# Swaps in a minibinder against antibiotic biosynthesis monooxygenase

The target was an antibiotic biosynthesis monooxygenase from Alphaproteobacteria.

Target sequence: MIDRALFVRIEAKEGKEDEVEEFLRKALADVNEEEGTINWYAVKFGSRDFAIFDTFGSEKDRLAHLAGKVGRALIAHTPTLLHGIPKIEHAEVLASK

Starting binder: NLEEKIEELFDAAEEVLDSLLENIEETGEATLSETSIKALKKLFKQAKKNFKDPEDLLTVAKAALQFVAAAAGDEEKFENILKKLQ

Structure prediction before any mutation:
Amino acid sequence: MIDRALFVRIEAKEGKEDEVEEFLRKALADVNEEEGTINWYAVKFGSRDFAIFDTFGSEKDRLAHLAGKVGRALIAHTPTLLHGIPKIEHAEVLASK
Amino acid sequence: NLEEKIEELFDAAEEVLDSLLENIEETGEATLSETSIKALKKLFKQAKKNFKDPEDLLTVAKAALQFVAAAAGDEEKFENILKKLQ
């Protein structure tokens, strides 16, 4: 059952917008290796605002994703690519199709 | 002062990671999560070496704590620690 999600908001530093977009596009390959990450959407709003929405069937799978390659890379690149730090919210999936 | 805040943030993140590892060992749920948790500890050690600008290192430490607290399901801990450190 898909009932857990993360909503992660990130803002690119001025001048780093293309690099953040490239980071997110490249991240798909690593996410595809994560059996527990069911849906994963990286989206762009305007020029510097991005978000990731992803879904899981357990807290264990959410943990594995947050501590996975993409999460570790995002932590490491935060000071060079992002304005501030990522904003992470847990969510409950009420409905999906 | 700034160095103390950085160290406190990394220490807090490592304490949460240690608790996650102990819980995995107790329940017998050895998983990809255990490998990822250990990789996070390695990331923290490398970040302390690699970032020369203390503001950049502070930013990494805050991001690290946020991710770890979210992984543990304890976002309130992240907020409380930040309030104490200002």
């Amino acid at each position: 059952m898909i009932d857990r999600a993360l909503f992660v908001r990130i803002e690119a530093k001025e001048g780093k917008e293309d690099e953040v977009e490239e980071f997110l596009r490249k991240a798909l390959a690593d996410v595809n290796e994560e059996e527990g990450t069911i849906n994963w959407y990286a989206v762009k709003f305007g020029s510097r605002d991005f978000a990731i929405f992803d879904t899981f069937g357990s807290e264990k799978d959410r943990l594995a994703h947050l501590a996975g390659k993409v999460g570790r890379a995002l932590i490491a690149h935060t000071p060079t690519l992002l304005h501030g730090i990522p904003k992470i919210e847990h969510a409950e999936v009420l409905a999906s199709k | 002062n700034l160095e103390e805040k950085i160290e406190e943030l990394f220490d807090a993140a490592e304490e949460v990671l240690d608790s996650l590892l102990e819980n995995i060992e107790e329940t017998g749920e050895a998983t990809l999560s255990e490998t990822s948790i250990k990789a996070l500890k390695k990331l923290f050690k490398q970040a302390k070496k690699n970032f020369k600008d203390p503001e950049d290192l502070l930013t990494v430490a805050k991001a690290a704590l946020q991710f770890v607290a979210a992984a543990a399901g304890d976002e309130e801990k992240f907020e409380n620690i930040l309030k104490k450190l200002q």

Every complex described here was modeled, and every binding outcome is a prediction from those models rather than a measurement.

## Round 1: A39V+K62F+A63V+A64S

A39V+K62F+A63V+A64S gave a large predicted loss, so the starting design remained the incumbent. On binder helix 3, A63 had nestled among target I75, T78 and I85, with its neighbor K62 also against I85. Extra bulk may have crowded this patch, but the variant could not be placed reliably enough to tell.

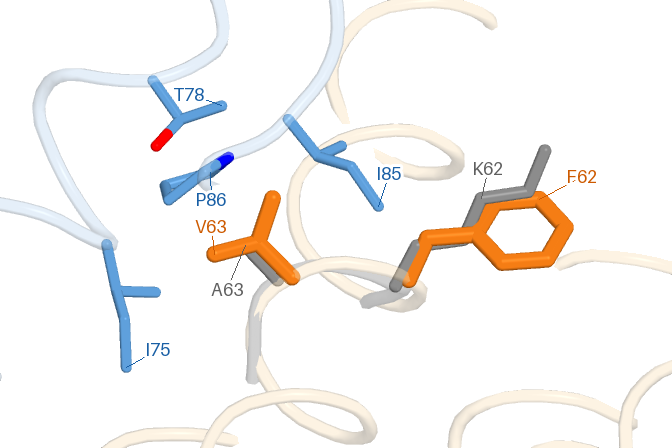
A63V and K62F beside target I75, T78 and I85, with old side chains gray, new ones orange and target residues blue. Dashes in these pictures mark polar contacts in a single prediction; some don't hold up in repeat predictions, and the text doesn't count them.

## Round 2: I37V+A71I

I37V+A71I came out far ahead in the prediction and became the incumbent. Binder A71 had met only target L66, whereas isoleucine also reached A67, and binder L32 gained target L63. Position 37 made no lasting contact either way. Fuller coverage of a hydrophobic helix face by I71 seemed the likelier explanation, though the swaps arrived together.

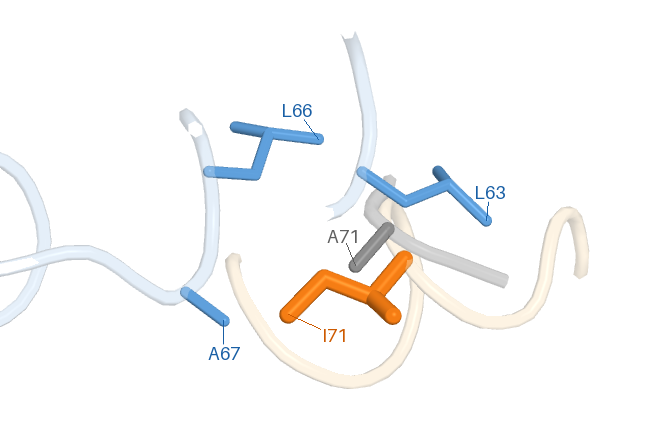
A71I with target L63, L66 and A67.

## Round 3: T31V+A39S+A63K

Predicted affinity decreased sharply with T31V+A39S+A63K, and the swaps were dropped. No trustworthy complex emerged. A long, charged lysine would plausibly fit poorly in the largely nonpolar space around binder A63, although A39S also altered a residue that had leaned on target R72.

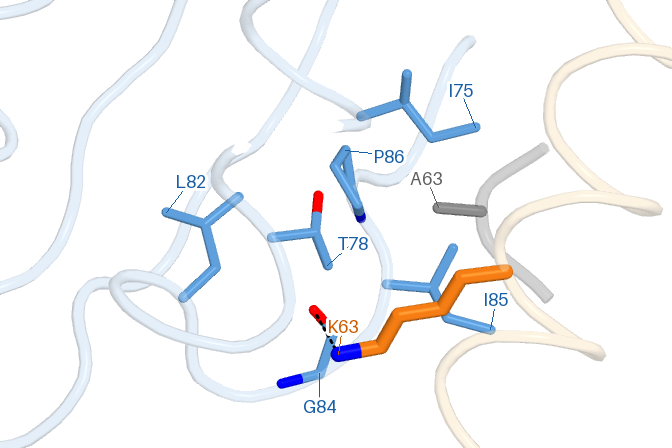
A63K with target I75, T78 and I85.

## Round 4: L32I+V60A

L32I+V60A was predicted to impair binding and was not kept. In the binder loop, I32 held target A67 but let go of L63. On helix 3, A60 only grazed target P79, where valine had rested, and binder A63 lost target I75 and I85. Thinner packing at either site could have been responsible.

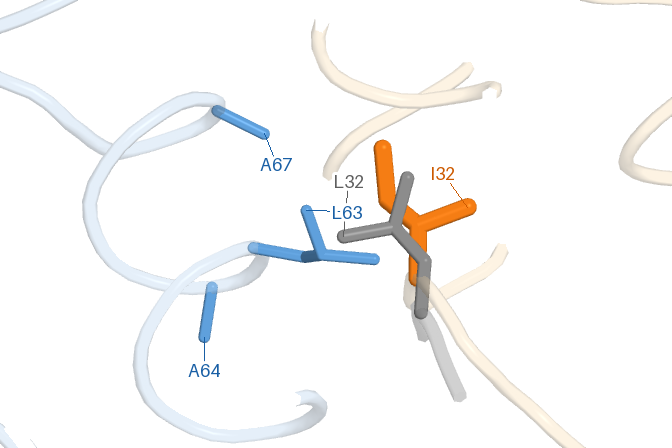
L32I with target L63, A64 and A67.

## Round 5: L43E+D56N+K62Y+F78M

L43E+D56N+K62Y+F78M fell far behind the incumbent in the prediction. Binder E43 stayed against target R72 but formed no salt bridge and gave up leucine's contact with I75. Binder Y62 and M78 largely abandoned target I85. Hydrogen bonds also vanished, from binder Q66 to the target backbone and from binder E75 to target H90, leaving several possible causes.

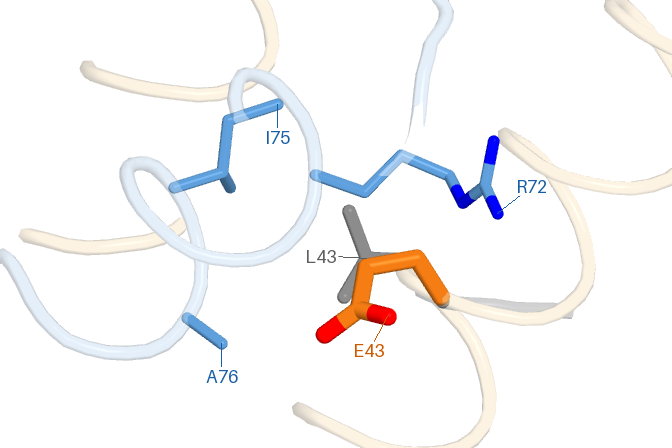
L43E with target R72, I75 and A76.

## Round 6: N1S+L32I+A47L

N1S+L32I+A47L brought a predicted gain, and all three swaps were carried forward. On binder helix 2, L47 reached target A76, which alanine had not. Binder I32 kept target L63 but not A67, binder T31 settled against target E59 and L63, and S1 stayed off the interface. Since L32I had also appeared in a losing set, the added hydrophobic reach of L47 was an attractive but unproven explanation.

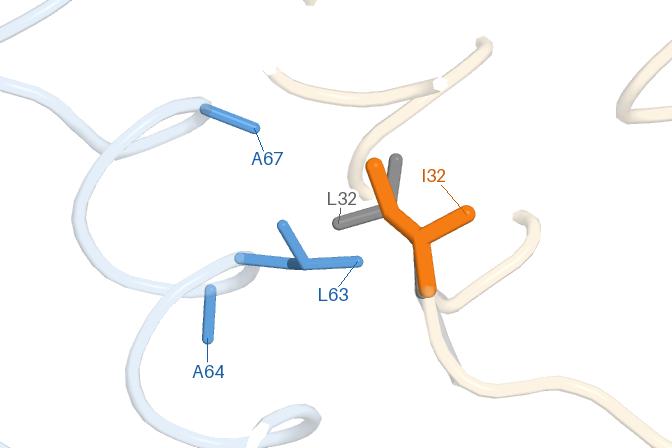
L32I beside target L63, A64 and A67.

## Round 7: S36K+V60L+I71L

By the model, S36K+V60L+I71L was less likely to bind, and the incumbent stood. Locally the contacts looked good: binder K36 reached target A64 and A67, L71 added target L63, and L60 kept valine's partners. However, binder T59 and A63 lost target T78, and binder F67 lost target L74. The new side chains may have shifted how helix 3 sat.

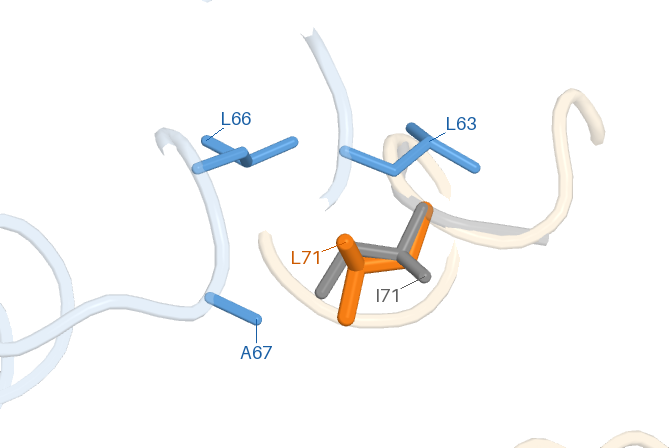
I71L with target L63, L66 and A67.

## Round 8: I32T+D56F

A large predicted loss followed I32T+D56F, which was discarded. Binder F56 lay on target P79 as aspartate had, finding no new partner for its ring. The binder loop rearranged: T32 traded target L63 for A64, and T31 lost target E59 and L63. A new hydrogen bond from binder S33 to the backbone of target K60 apparently did not compensate.

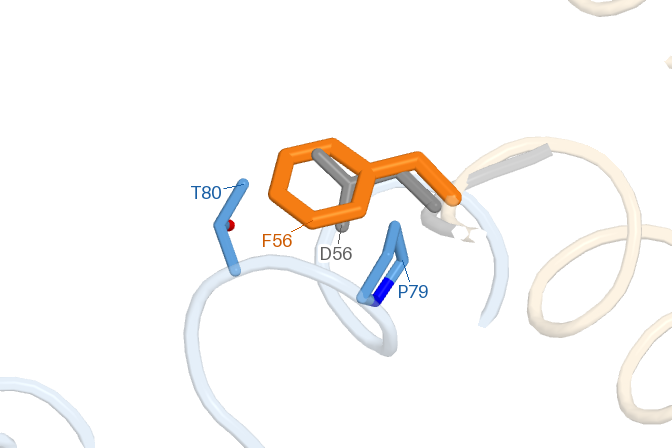
D56F with target P79 and T80.

## Round 9: S36M+A70S+E75N

S36M+A70S+E75N was predicted to impair binding severely and was set aside. Binder S70 added a hydrogen bond to target H90, but the shorter, neutral N75 lost the one glutamate had made. Binder M36 reached target A64 and A67 while I32 came off target L63. A hydroxyl may have been a poor substitute for a carboxylate beside the histidine.

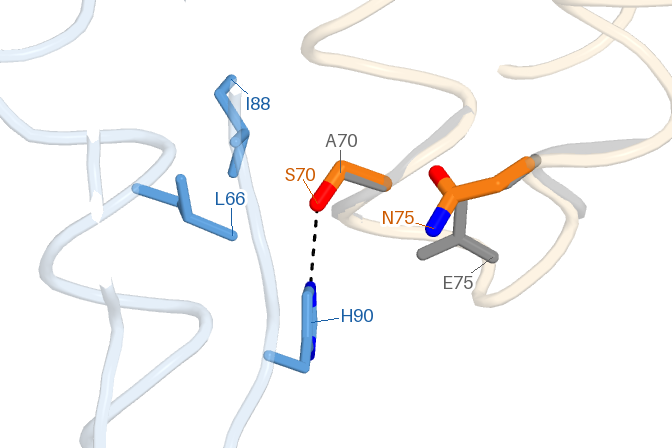
A70S and E75N with target L66, I88 and H90.

## Round 10: S36I+A39E+A63V+Q66T

With S36I+A39E+A63V+Q66T, predicted affinity dropped far below the incumbent's. Binder Q66 had lain across target I85 and I88 while hydrogen bonding to the P86 backbone; threonine, probably too short, only brushed them. Binder E39 scarcely met target R72 despite their opposite charges. V63 touched more of the target, but binder L43 and V60 lost target I75, again suggesting crowding.

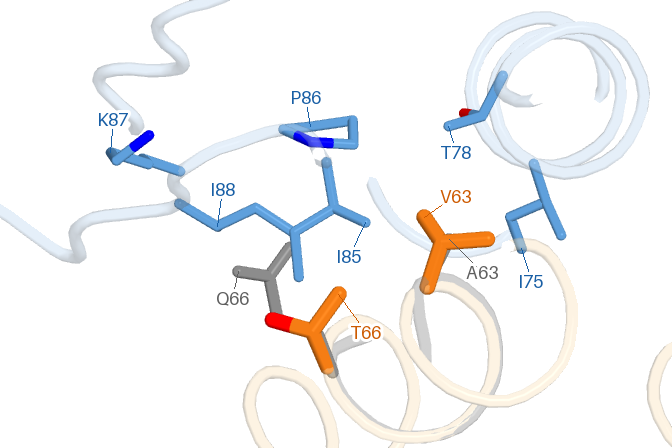
A63V and Q66T with target I75, I85, P86 and I88.

## Round 11: F51M+F67V

The model made F51M+F67V much less likely to bind, and neither swap survived. Binder F67 had spanned target L66, G71, L74, I75, P86 and I88, whereas valine reached only I75. Because binder M51 preserved the contact with target P79, emptying the ring's hydrophobic pocket was the more probable cause.

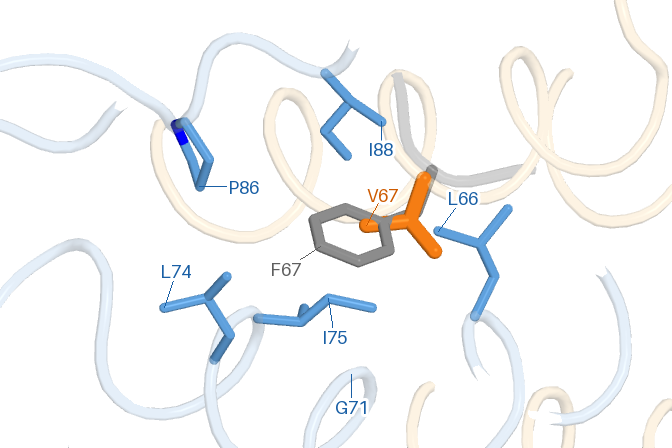
F67V with target L66, G71, L74, I75, P86 and I88.

## Round 12: S1N+I32L+L47A+I71A

S1N+I32L+L47A+I71A came out far behind in the prediction, leaving the incumbent in place. This restored the starting sequence except for V37. Binder A47 no longer reached target A76, and A71 merely skimmed target L63 and L66. The result fitted a role for the larger side chains at 47 and 71 without separating them.

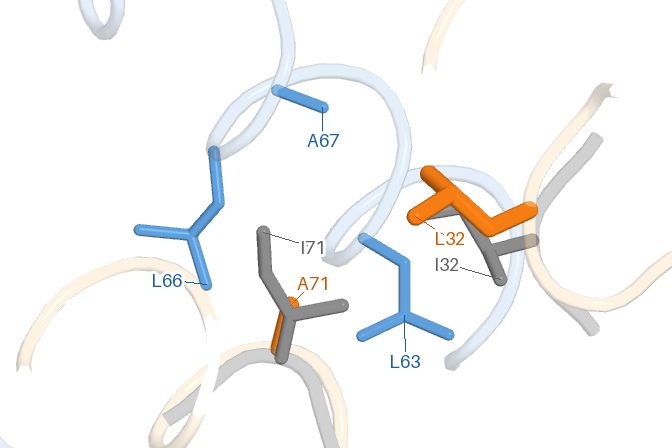
I71A and I32L with target L63, L66 and A67.

## Round 13: T31L+Q46E+D56H+N80R

Predicted affinity increased with T31L+Q46E+D56H+N80R, which became the incumbent. Binder L31 kept target E59 but lost K60 and L63, H56 stayed on target P79, and binder E46 and R80 had no consistent partner across the interface. Binder K62 and A63 even lost target I85. The contacts did not explain this gain.

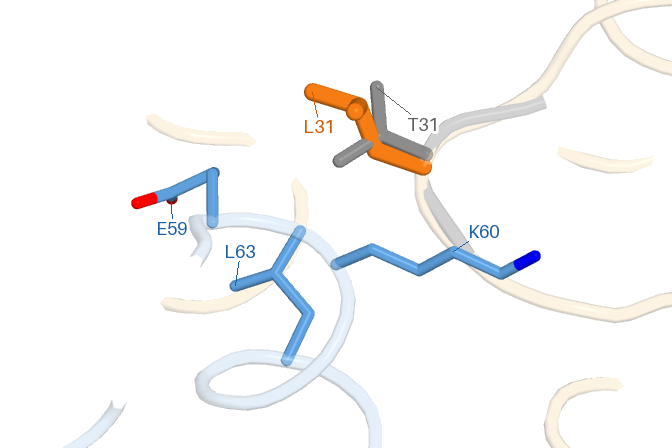
T31L with target E59, K60 and L63.

## Round 14: S19A+S36G+F67V

S19A+S36G+F67V produced a steep predicted loss and was dropped. Binder V67 again retained only target I75. Binder A19 lay off the interface and G36 only grazed target A67, as serine had. Glycine might have loosened helix 2, but the parallel with round 11 pointed to the missing ring.

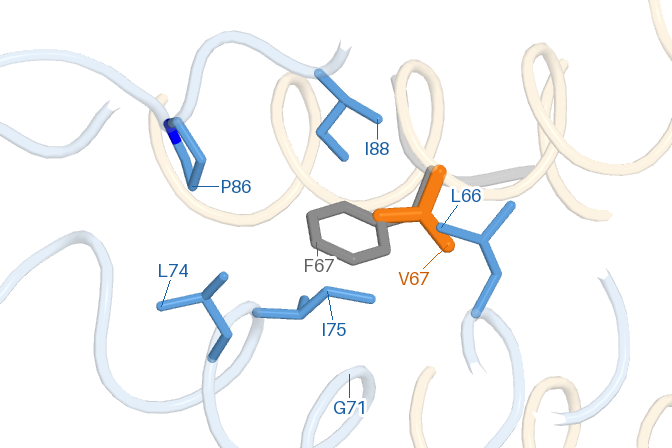
F67V beside target L66, G71, L74, I75 and I88.

## Round 15: L47F+Q66Y+I71Y

L47F+Q66Y+I71Y was far less likely to bind than the incumbent, by the model. The replaced residues had covered target A76, the I85 to I88 stretch, and L66 and A67, respectively. Aromatic rings may have been too bulky there, but without a dependable complex their contacts could not be read.

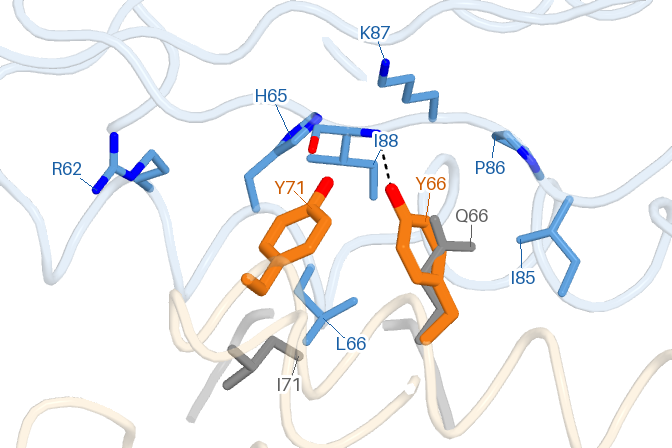
Q66Y and I71Y with target L66, I85, P86 and I88.

## Round 16: L31A+L40N+F51V+A70F

The prediction put L31A+L40N+F51V+A70F far behind, so the incumbent held. Binder F70 spread over target I88, E89 and H90 but lost the backbone hydrogen bond that alanine had made to H90. Binder N40 exchanged packing against target A67 for a bond to its backbone, V51 left target P79, and A31 left target E59. The new contacts apparently did not repay these losses.

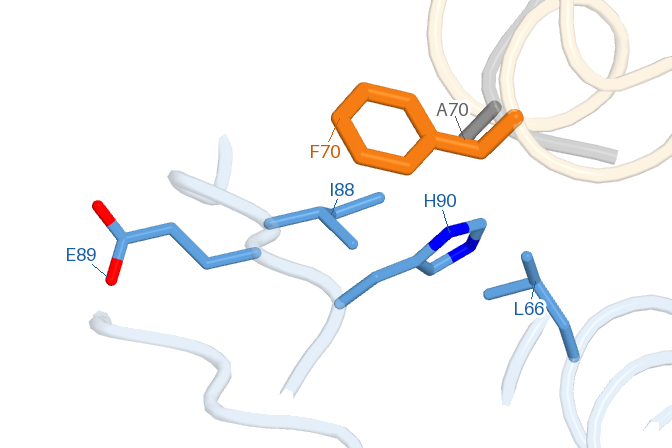
A70F with target I88, E89 and H90.

## Round 17: F51W+E75L

F51W+E75L gave a predicted loss and was not adopted. Despite its larger ring, binder W51 failed to hold target P79. On helix 4, the nonpolar L75 could not replace glutamate's hydrogen bond to target H90. Either change might have outweighed the packing that binder K62 and A63 regained on target I85.

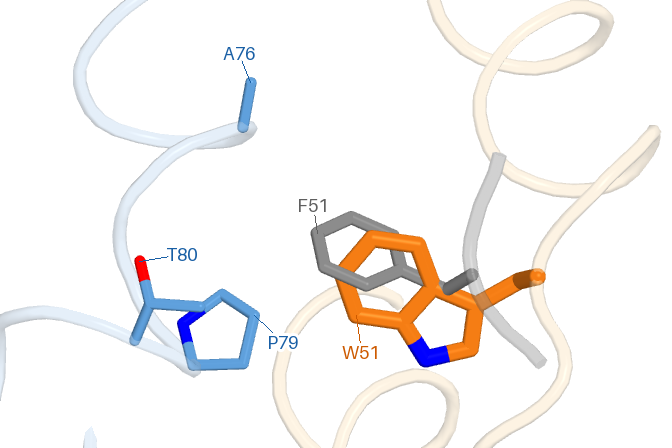
F51W with target A76, P79 and T80.

## The design with N1S+T31L+L32I+I37V+Q46E+A47L+D56H+A71I+N80R

The round 13 design was the best overall, combining the swaps of rounds 2, 6 and 13. It showed a large predicted gain over the start, with a confidently modeled interface.

Final binder: SLEEKIEELFDAAEEVLDSLLENIEETGEALISETSVKALKKLFKELKKNFKDPEHLLTVAKAALQFVAAIAGDEEKFERILKKLQ

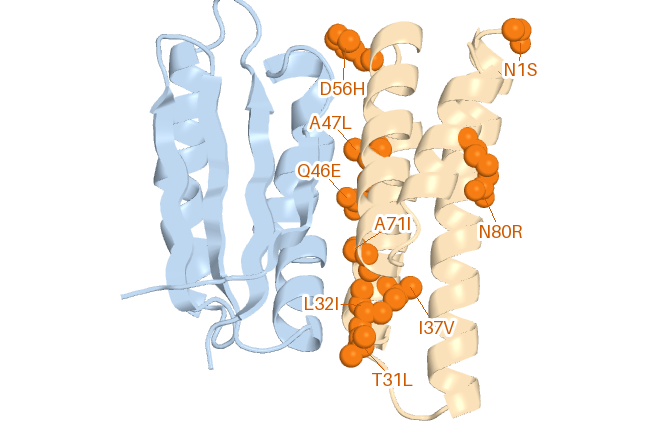
The whole final complex, with the target pale blue, the binder pale orange and side chains that differ from the start as orange spheres.

## What this target wants from a binder

The predictions favored an interface centered on binder helix 3, with phenylalanine at 67 filling the pocket lined by target L66, G71, L74, I75 and I88. Around it they favored aliphatic side chains: binder I71 on target L66 and A67, L47 on target A76, and L40 and L43 along target R72. Binder F51 and V60 covered target P79.

The favored polar contacts ran from binder Q66 to the backbone of target P86, and from binder E75 and the A70 backbone to target H90. Binder positions 39, 63 and 70 remained alanine in every design that was kept.

Because swaps always came in groups, these preferences are inferences. On that basis, the predictions argued against shrinking binder F67, enlarging A63, putting polar residues at 40 or 43, giving up the hydrogen bonds of Q66 or E75, and adding phenylalanine or tyrosine around the central ring.